The binder covered a patch of short strands, neighbouring loops and the edge of a helix on its target, an Rrf2 family transcriptional regulator from Gemmatimonadota. It was a 91-residue minibinder that met this surface mostly through its second helix. All structures and binding outcomes here were computed, not measured.

Target sequence: MRITTWAEYGLICALHLSRRLGEGPVTGRDLAARERLPADYVEQILLRLRRAGIVSSTRGAKGGYVLARDPEEVTVREVISASEHGTFDLHCVSHPVAEERCSESQNCSIRPVWMMLQQRIDDALESVRLSDLLLDESEVRARVGLPVLQD

Starting binder sequence: HPNLSFEEKKSVIEESFEVLAEAEKEAPSIAEEVRRLKVMLSRALLELLENEGDEEKEREIQEKIFDALKQMRSLFREKGFDTSFPDQVLN

The two are predicted to dock like this:
Amino acid sequence: MRITTWAEYGLICALHLSRRLGEGPVTGRDLAARERLPADYVEQILLRLRRAGIVSSTRGAKGGYVLARDPEEVTVREVISASEHGTFDLHCVSHPVAEERCSESQNCSIRPVWMMLQQRIDDALESVRLSDLLLDESEVRARVGLPVLQD
Amino acid sequence: HPNLSFEEKKSVIEESFEVLAEAEKEAPSIAEEVRRLKVMLSRALLELLENEGDEEKEREIQEKIFDALKQMRSLFREKGFDTSFPDQVLN
């Protein structure tokens, strides 16, 4: 299982706009250049984030994108969901090995492990705000329960 | 209250960004409130750019700018910052 390129670029774009609050509209081209991302992907992602209400935009020579919601109110889960259309899903019902083996009528000691992992993933993604990502990596590590960096 | 020109509205928003950035620098504890106000002002800026020349829309946008400045003034009073800038604009 992996986070898609769309999800990663979505977080980068949303975070970039959060850092540039107060600089006026940011073009997708400027964002793509500064983050070293493919410009075509950035434009598609920004349109998806706009459709989800996470960013706002206006056209014209002085136009571009701005963050439309408080970074404290936007979750990582929302950004991922807006960027890639799908949910990150590990449930046996969604990804069965085989229907007869993985049916709810069968005793399965593996299923609770996947359900627990899915719950932890959902909780983690919902517990991190876009504003948390404005912090240094060491501080983010502490907030998500990872070892703090030495340097 | 005064009806600001398009360029005056834009200038007020831009100065508001600078004033908010300075306040956050001096009191990092207000960072969340500053970001909220910057979001409000950023949205007002986009609307202003999109509706240049539409006097009715520009007046509506001015009301949104003034609402953000009233909230800035309230925050600054609460935290003991100088309110000269929002006071000057709001009269």
């Amino acid at each position: 299982m992996r986070i898609t390129t769309w999800a990663e670029y979505g977080l980068i774009c949303a975070l970039h706009l959060s850092r540039r609050l107060g600089e006026g509209p940011v073009t997708g081209r400027d964002l793509a250049a500064r983050e070293r991302l493919p410009a075509d992907y950035v434009e598609q992602i920004l349109l998806r984030l706009r459709r989800a209400g996470i960013v706002s935009s206006t056209r014209g020579a002085k136009g571009g994108y701005v963050l439309a919601r408080d970074p404290e109110e936007v979750t990582v889960r929302e950004v991922i969901s807006a960027s890639e259309h799908g949910t990150f899903d590990l449930h046996c019902v969604s990804h069965p090995v085989a229907e007869e083996r993985c049916s709810e009528s069968q005793n399965c000691s593996i299923r609770p492990v996947w359900m627990m992992l899915q719950q932890r993933i959902d909780d983690a993604l919902e517990s991190v705000r876009l504003s948390d990502l404005l912090l240094d990596e060491s501080e983010v590590r502490a907030r998500v329960g990872l070892p703090v960096l030495q340097d | 209250h005064p009806n600001l020109s398009f360029e005056e509205k834009k200038s007020v928003i831009e100065e508001s960004f600078e004033v908010l950035a300075e306040a956050e620098k001096e009191a990092p504890s207000i960072a969340e409130e500053v970001r909220r106000l910057k979001v409000m002002l950023s949205r007002a800026l986009l609307e202003l750019l999109e509706n240049e020349g539409d006097e009715e829309k520009e007046r509506e946008i001015q009301e949104k700018i003034f609402d953000a400045l009233k909230q800035m003034r309230s925050l600054f009073r609460e935290k003991g910052f100088d309110t000269s800038f929002p006071d000057q604009v709001l009269n």

Each candidate was made from the working design, meaning the best design so far, and compared with it. At first, that was the starting binder.

## Candidate 1: Leu49Glu

Binder Leu49, on the second helix, rested against target Pro25 and Lys62. With Leu49Glu, predicted affinity fell sharply, and the binder could not be placed reliably on the target. A carboxylate probably made a poor substitute for a hydrophobic group beside the proline ring, even with a lysine nearby.

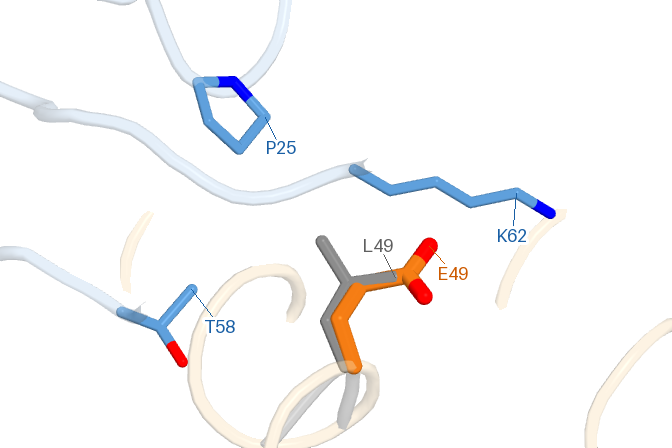
Leu49Glu overlaid on the working design's pose near target Pro25, Thr58 and Lys62, with the old side chain gray, the new one orange and target residues blue. Throughout, dashed lines are the polar contacts of just the one model drawn; only those that persist from model to model count as bonds in the text.

## Candidate 2: Glu50Asn

Binder Glu50 only grazed target Thr58. The computed binding call for Glu50Asn was a loss, so the edit was set aside. Asn50 did hydrogen-bond to the backbone of target Ser57 and Arg59 and lie against Thr58 and Arg59, but binder Arg35 lost contact with target Pro71. The local gain may have come at the expense of the fit farther along the helix.

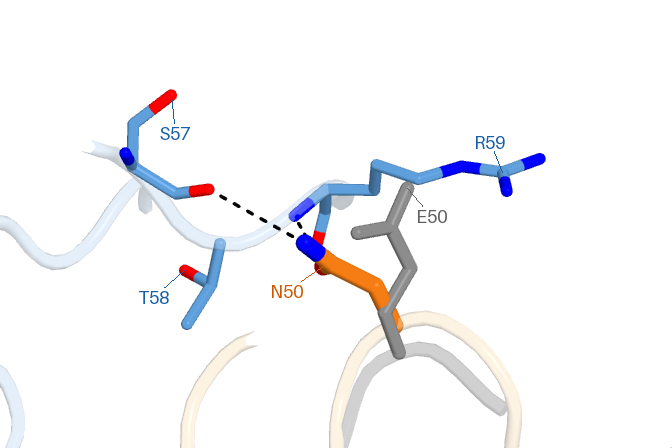
Glu50Asn beside target Ser57, Thr58 and Arg59.

## Candidate 3: Glu32Trp

Binder Glu32 touched target Glu72, putting like charges close together. Glu32Trp severely impaired predicted binding and left no dependable model of the complex. Any relief from repulsion was perhaps outweighed by placing a bulky aromatic ring against an acidic loop.

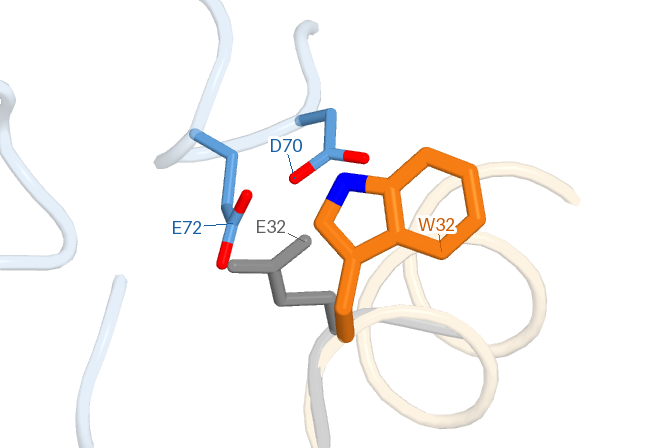
Glu32Trp with target Asp70 and Glu72.

## Candidate 4: Glu50Leu

This edit put a hydrophobic side chain where binder Glu50 brushed target Thr58. In the Glu50Leu mutant, modelled binding was greatly diminished, and the binder's position was uncertain. Leucine may have been a poor partner for the polar backbone groups along this stretch of the target.

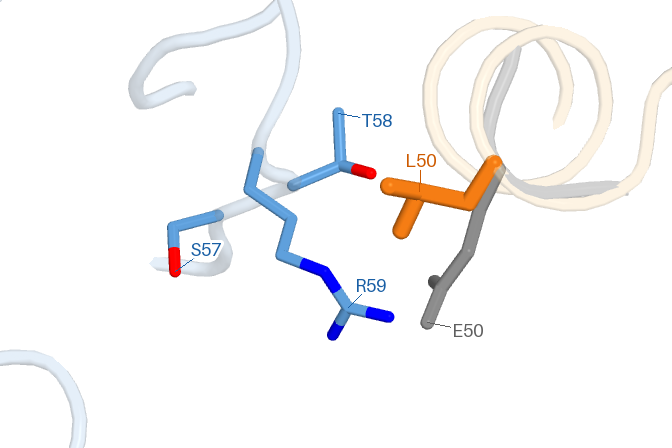
Glu50Leu superimposed on the working design's pose, by target Ser57, Thr58 and Arg59.

## Candidate 5: Leu49Met

Leu49Met kept a hydrophobic binder residue at the spot facing target Pro25 and Lys62. It made for a much worse predicted binder, with no trustworthy bound arrangement. Taken with the glutamate result, this suggested that leucine's branched shape mattered as well as its hydrophobicity.

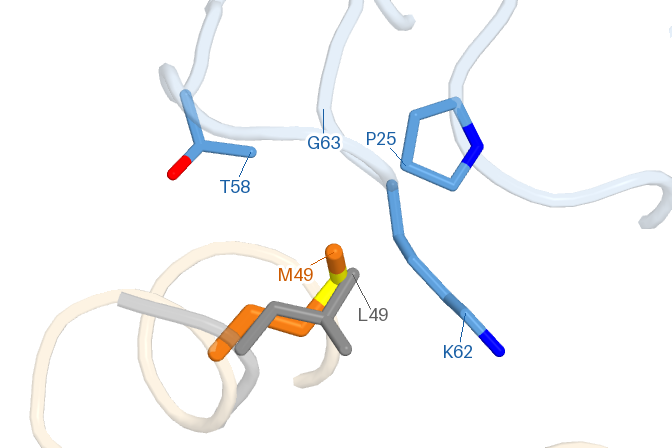
Leu49Met near target Pro25, Thr58, Lys62 and Gly63.

## Candidate 6: Leu46Met

Binder Leu46 lay across target Pro25, Ser56, Ser57, Thr58 and Val66. When it came to Leu46Met, predicted binding got worse. Methionine kept those partners except Ser56, while binder Arg36 lost target Asp70 and binder Val39 lost target Ala68. The longer side chain may have nudged the helix away from that loop.

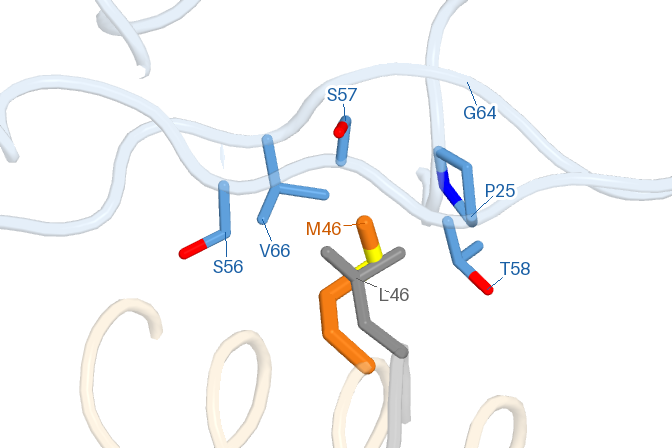
Leu46Met among target Pro25, Ser56, Ser57, Thr58 and Val66.

## Candidate 7: Arg43Ile

Binder Arg43, midway along the contact face, leaned on target Ala68. Following Arg43Ile, computed affinity dropped steeply, and no clear binding geometry emerged. Isoleucine might seem a natural partner for alanine, but it possibly lacked the reach or charge needed here.

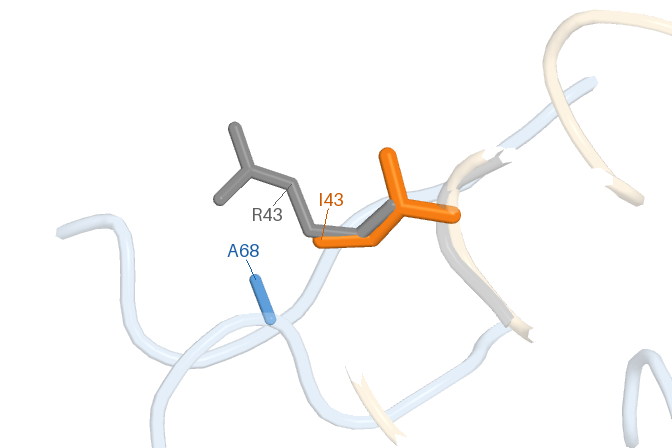
Arg43Ile laid over the working design's pose, next to target Ala68.

## Candidate 8: Arg35Lys

Binder Arg35 touched target Leu21, Pro71 and Leu134 and formed a salt bridge with Glu72. The prediction for Arg35Lys was a large loss of binding, with the complex left unresolved. Since the positive charge was retained, arginine's length and broad, flat guanidinium group were likely important.

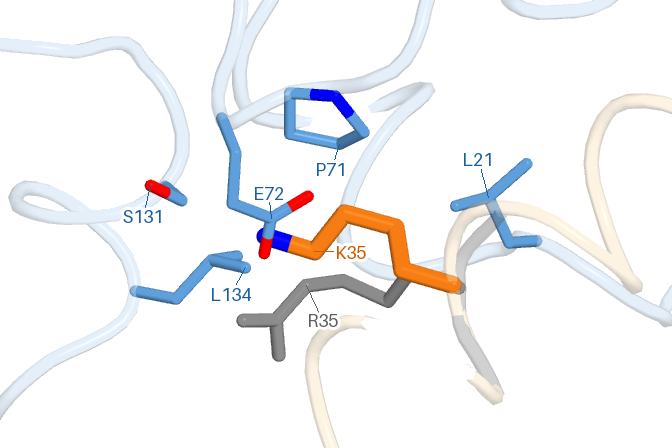
Arg35Lys on the working design's pose, with target Leu21, Pro71, Glu72 and Leu134.

## Candidate 9: Arg43Asp

Arg43Asp shortened the binder side chain that met target Ala68 and reversed its charge. The edit badly weakened modelled binding, and no reliable contacts could be read. Lost reach or lost positive charge could again have been responsible, perhaps compounded by aspartate's low preference for helices.

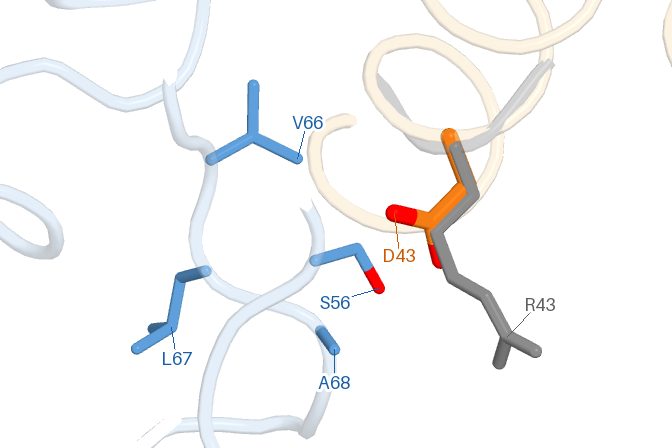
Arg43Asp overlaid on the working design's pose, near target Ser56, Val66, Leu67 and Ala68.

## Candidate 10: Arg43Ala

Arg43Ala trimmed the same binder side chain, the neighbour of target Ala68, to a methyl group. Predicted binding of this mutant was heavily reduced, with no settled placement. Alanine suits helices and rarely clashes, so the common thread at this position seemed to be the loss of arginine itself. Its modest contact did not explain so large an effect.

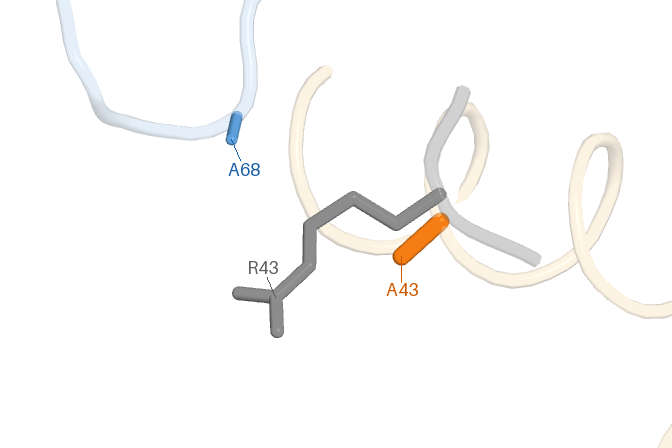
Arg43Ala opposite target Ala68.

## Candidate 11: Leu46Val

Leu46Val shortened the binder residue that spanned target Pro25, Ser56, Ser57, Thr58 and Val66. It made for a better predicted binder and became the working design.

Val46 touched just Ser57 and Val66 of the target. Elsewhere, binder Leu49 gained contact with target Thr58, and binder Lys10 came near the like-charged target Lys62. A compact hydrophobic group may have let the helix sit more comfortably on the strands, which would also fit the result with the longer methionine.

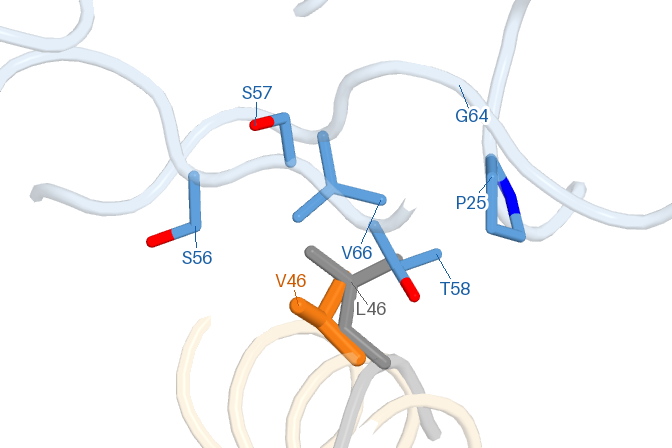
Leu46Val facing target Pro25, Ser56, Ser57, Thr58 and Val66.

## Candidate 12: Glu50Leu

With Val46 in place, binder Glu50 rested against target Thr58. As for Glu50Leu in this setting, expected binding got far worse, and the bound position was again undetermined. Leucine had now fared poorly in both backgrounds, plausibly because its side chain offered no hydrogen bonds to a polar surface.

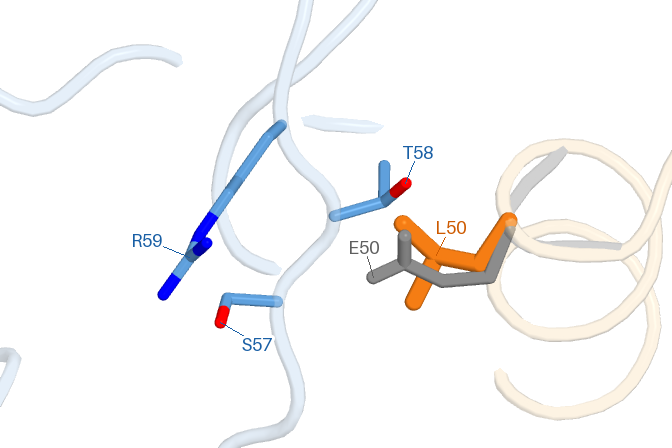
Glu50Leu placed on the working design's pose, alongside target Ser57, Thr58 and Arg59.

## Candidate 13: Val46Asn

Binder Val46 contacted target Ser57 and Val66. After Val46Asn, predicted affinity decreased greatly relative to the working design, and no credible complex was obtained. Small size was apparently not enough, as an amide would be costly to strip of water against the target's nonpolar Val66.

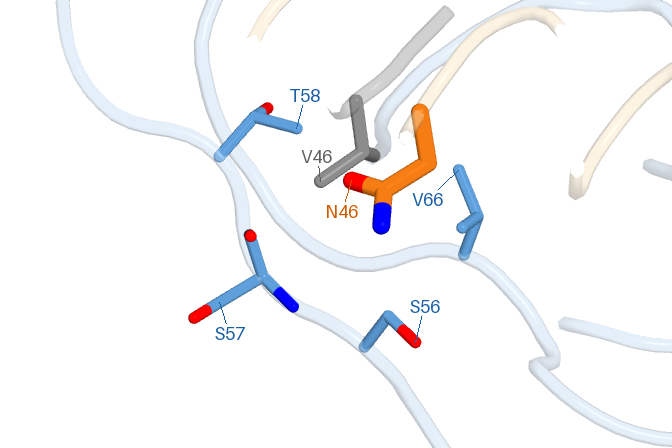
Val46Asn with target Ser56, Ser57, Thr58 and Val66.

## Candidate 14: Ser42Trp

Binder Ser42 sat against target Val66, a helical turn from binder Val46. The computed call for Ser42Trp was a heavy loss of binding, without a well-defined pose. There was probably too little room for an indole ring where the helix ran close to the target strand.

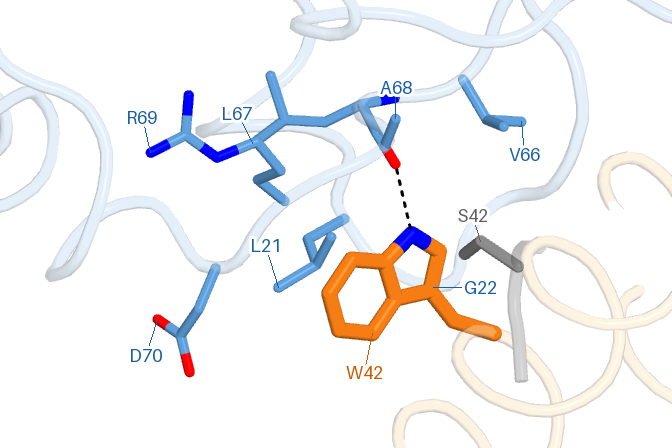
Ser42Trp near target Leu21, Gly22 and the stretch from Val66 to Asp70.

## Candidate 15: Glu50Asn

Binder Glu50, in contact with target Thr58, was again changed to asparagine, now alongside Val46. Glu50Asn improved predicted binding and was carried into the working design.

Asn50 hydrogen-bonded to the backbone of target Ser57 and Arg59, lay against Thr58 and Arg59, and also bonded to Arg59 through its own backbone. Binder Val46 picked up target Thr58, and binder Lys10 was no longer close to target Lys62. Asn50 had made the same contacts beside Leu46, where the outcome was a loss, so the smaller valine may have allowed them without disturbing the rest of the interface.

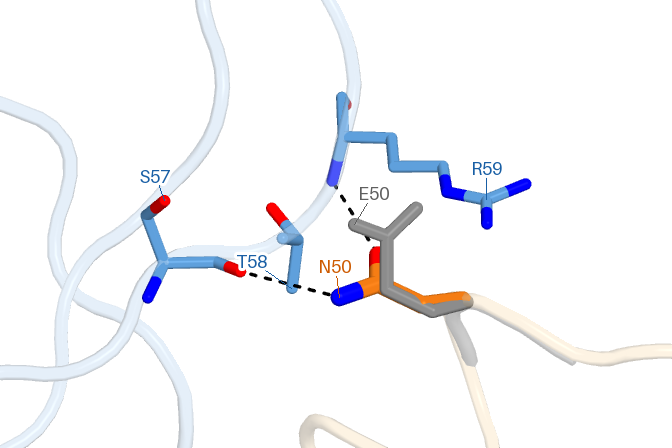
Glu50Asn against target Ser57, Thr58 and Arg59.

## Candidate 16: Lys38Arg

Binder Lys38 lay along target Leu21. In the Lys38Arg mutant, modelled binding was diminished. Arg38 reached target Gly22 as well as Leu21, and binder Arg35 gained a salt bridge to target Asp70. However, binder Glu32, Arg35 and Val39 lost their packing against target Glu72, Leu134 and Ala68, respectively. The larger group seemed to rearrange its neighbourhood at a net cost.

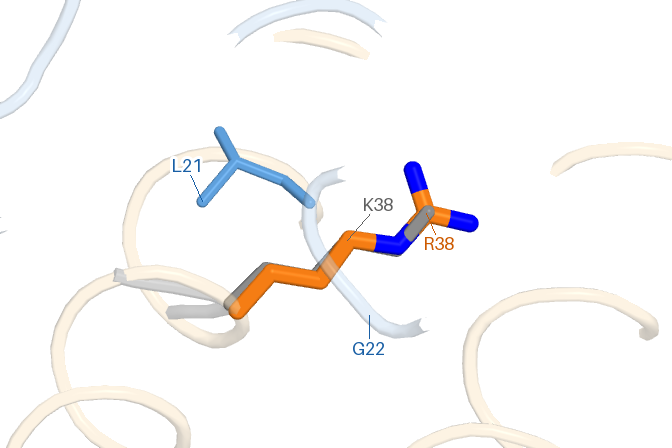
Lys38Arg beside target Leu21 and Gly22.

## Candidate 17: Phe17Arg

Phe17, on the binder's first helix, covered target Gly22. Phe17Arg made for a far worse binder in the prediction, and its placement became unreliable. Glycine leaves the backbone open to a flat ring, a fit that a flexible, charged side chain probably could not reproduce.

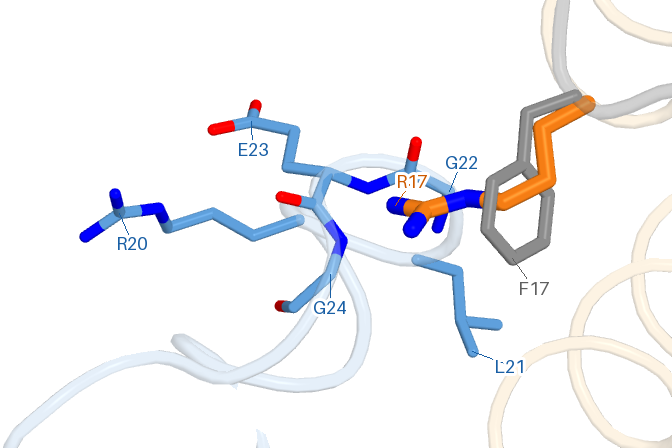
Phe17Arg superimposed on the working design's pose, by target Arg20 through Gly24.

## What the predictions favored

The best design was candidate 15, carrying Leu46Val+Glu50Asn. Its predicted binding was far better than that of the start, and its interface was modelled with confidence.

Final binder sequence: HPNLSFEEKKSVIEESFEVLAEAEKEAPSIAEEVRRLKVMLSRALVELLNNEGDEEKEREIQEKIFDALKQMRSLFREKGFDTSFPDQVLN

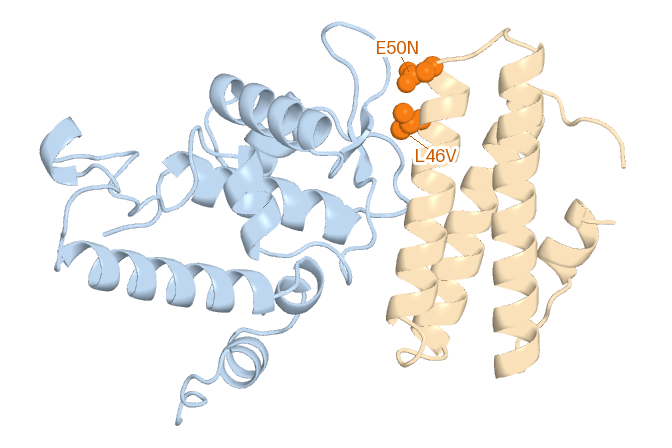
The whole final complex, with the target pale blue, the binder pale orange and the Leu46Val+Glu50Asn side chains as orange spheres.

Over the target's strands, the predictions favored a close fit. That meant a compact hydrophobic valine at binder position 46, against target Ser56, Ser57, Thr58 and Val66, with a small serine at binder position 42. Binder Leu49 covered target Pro25 and Thr58, while Asn50 supplied a short amide for the backbone of target Ser57 and Arg59. That asparagine helped with valine at position 46 and hurt with leucine there.

Along the target's loops, the predictions favored keeping binder Arg35 against target Leu21, Leu134 and Glu72, binder Arg43 against target Ala68, and binder Lys38 and Phe17 against target Leu21 and Gly22, respectively. Binder Glu32 was preferred to tryptophan despite its acidic neighbour. Binder Arg36 formed a salt bridge with target Asp70, and binder Val39 touched target Leu21, Ala68 and Arg69, but neither was varied.

On the binder, the predictions argued against tryptophan at 32 or 42, a longer or polar side chain at 46, leucine at 50, a charge at 17 or 49, and giving up arginine at 43. Even the conservative Arg35Lys, Lys38Arg and Leu49Met were disfavored, suggesting that this surface called for particular side-chain shapes as well as suitable charge and hydrophobicity.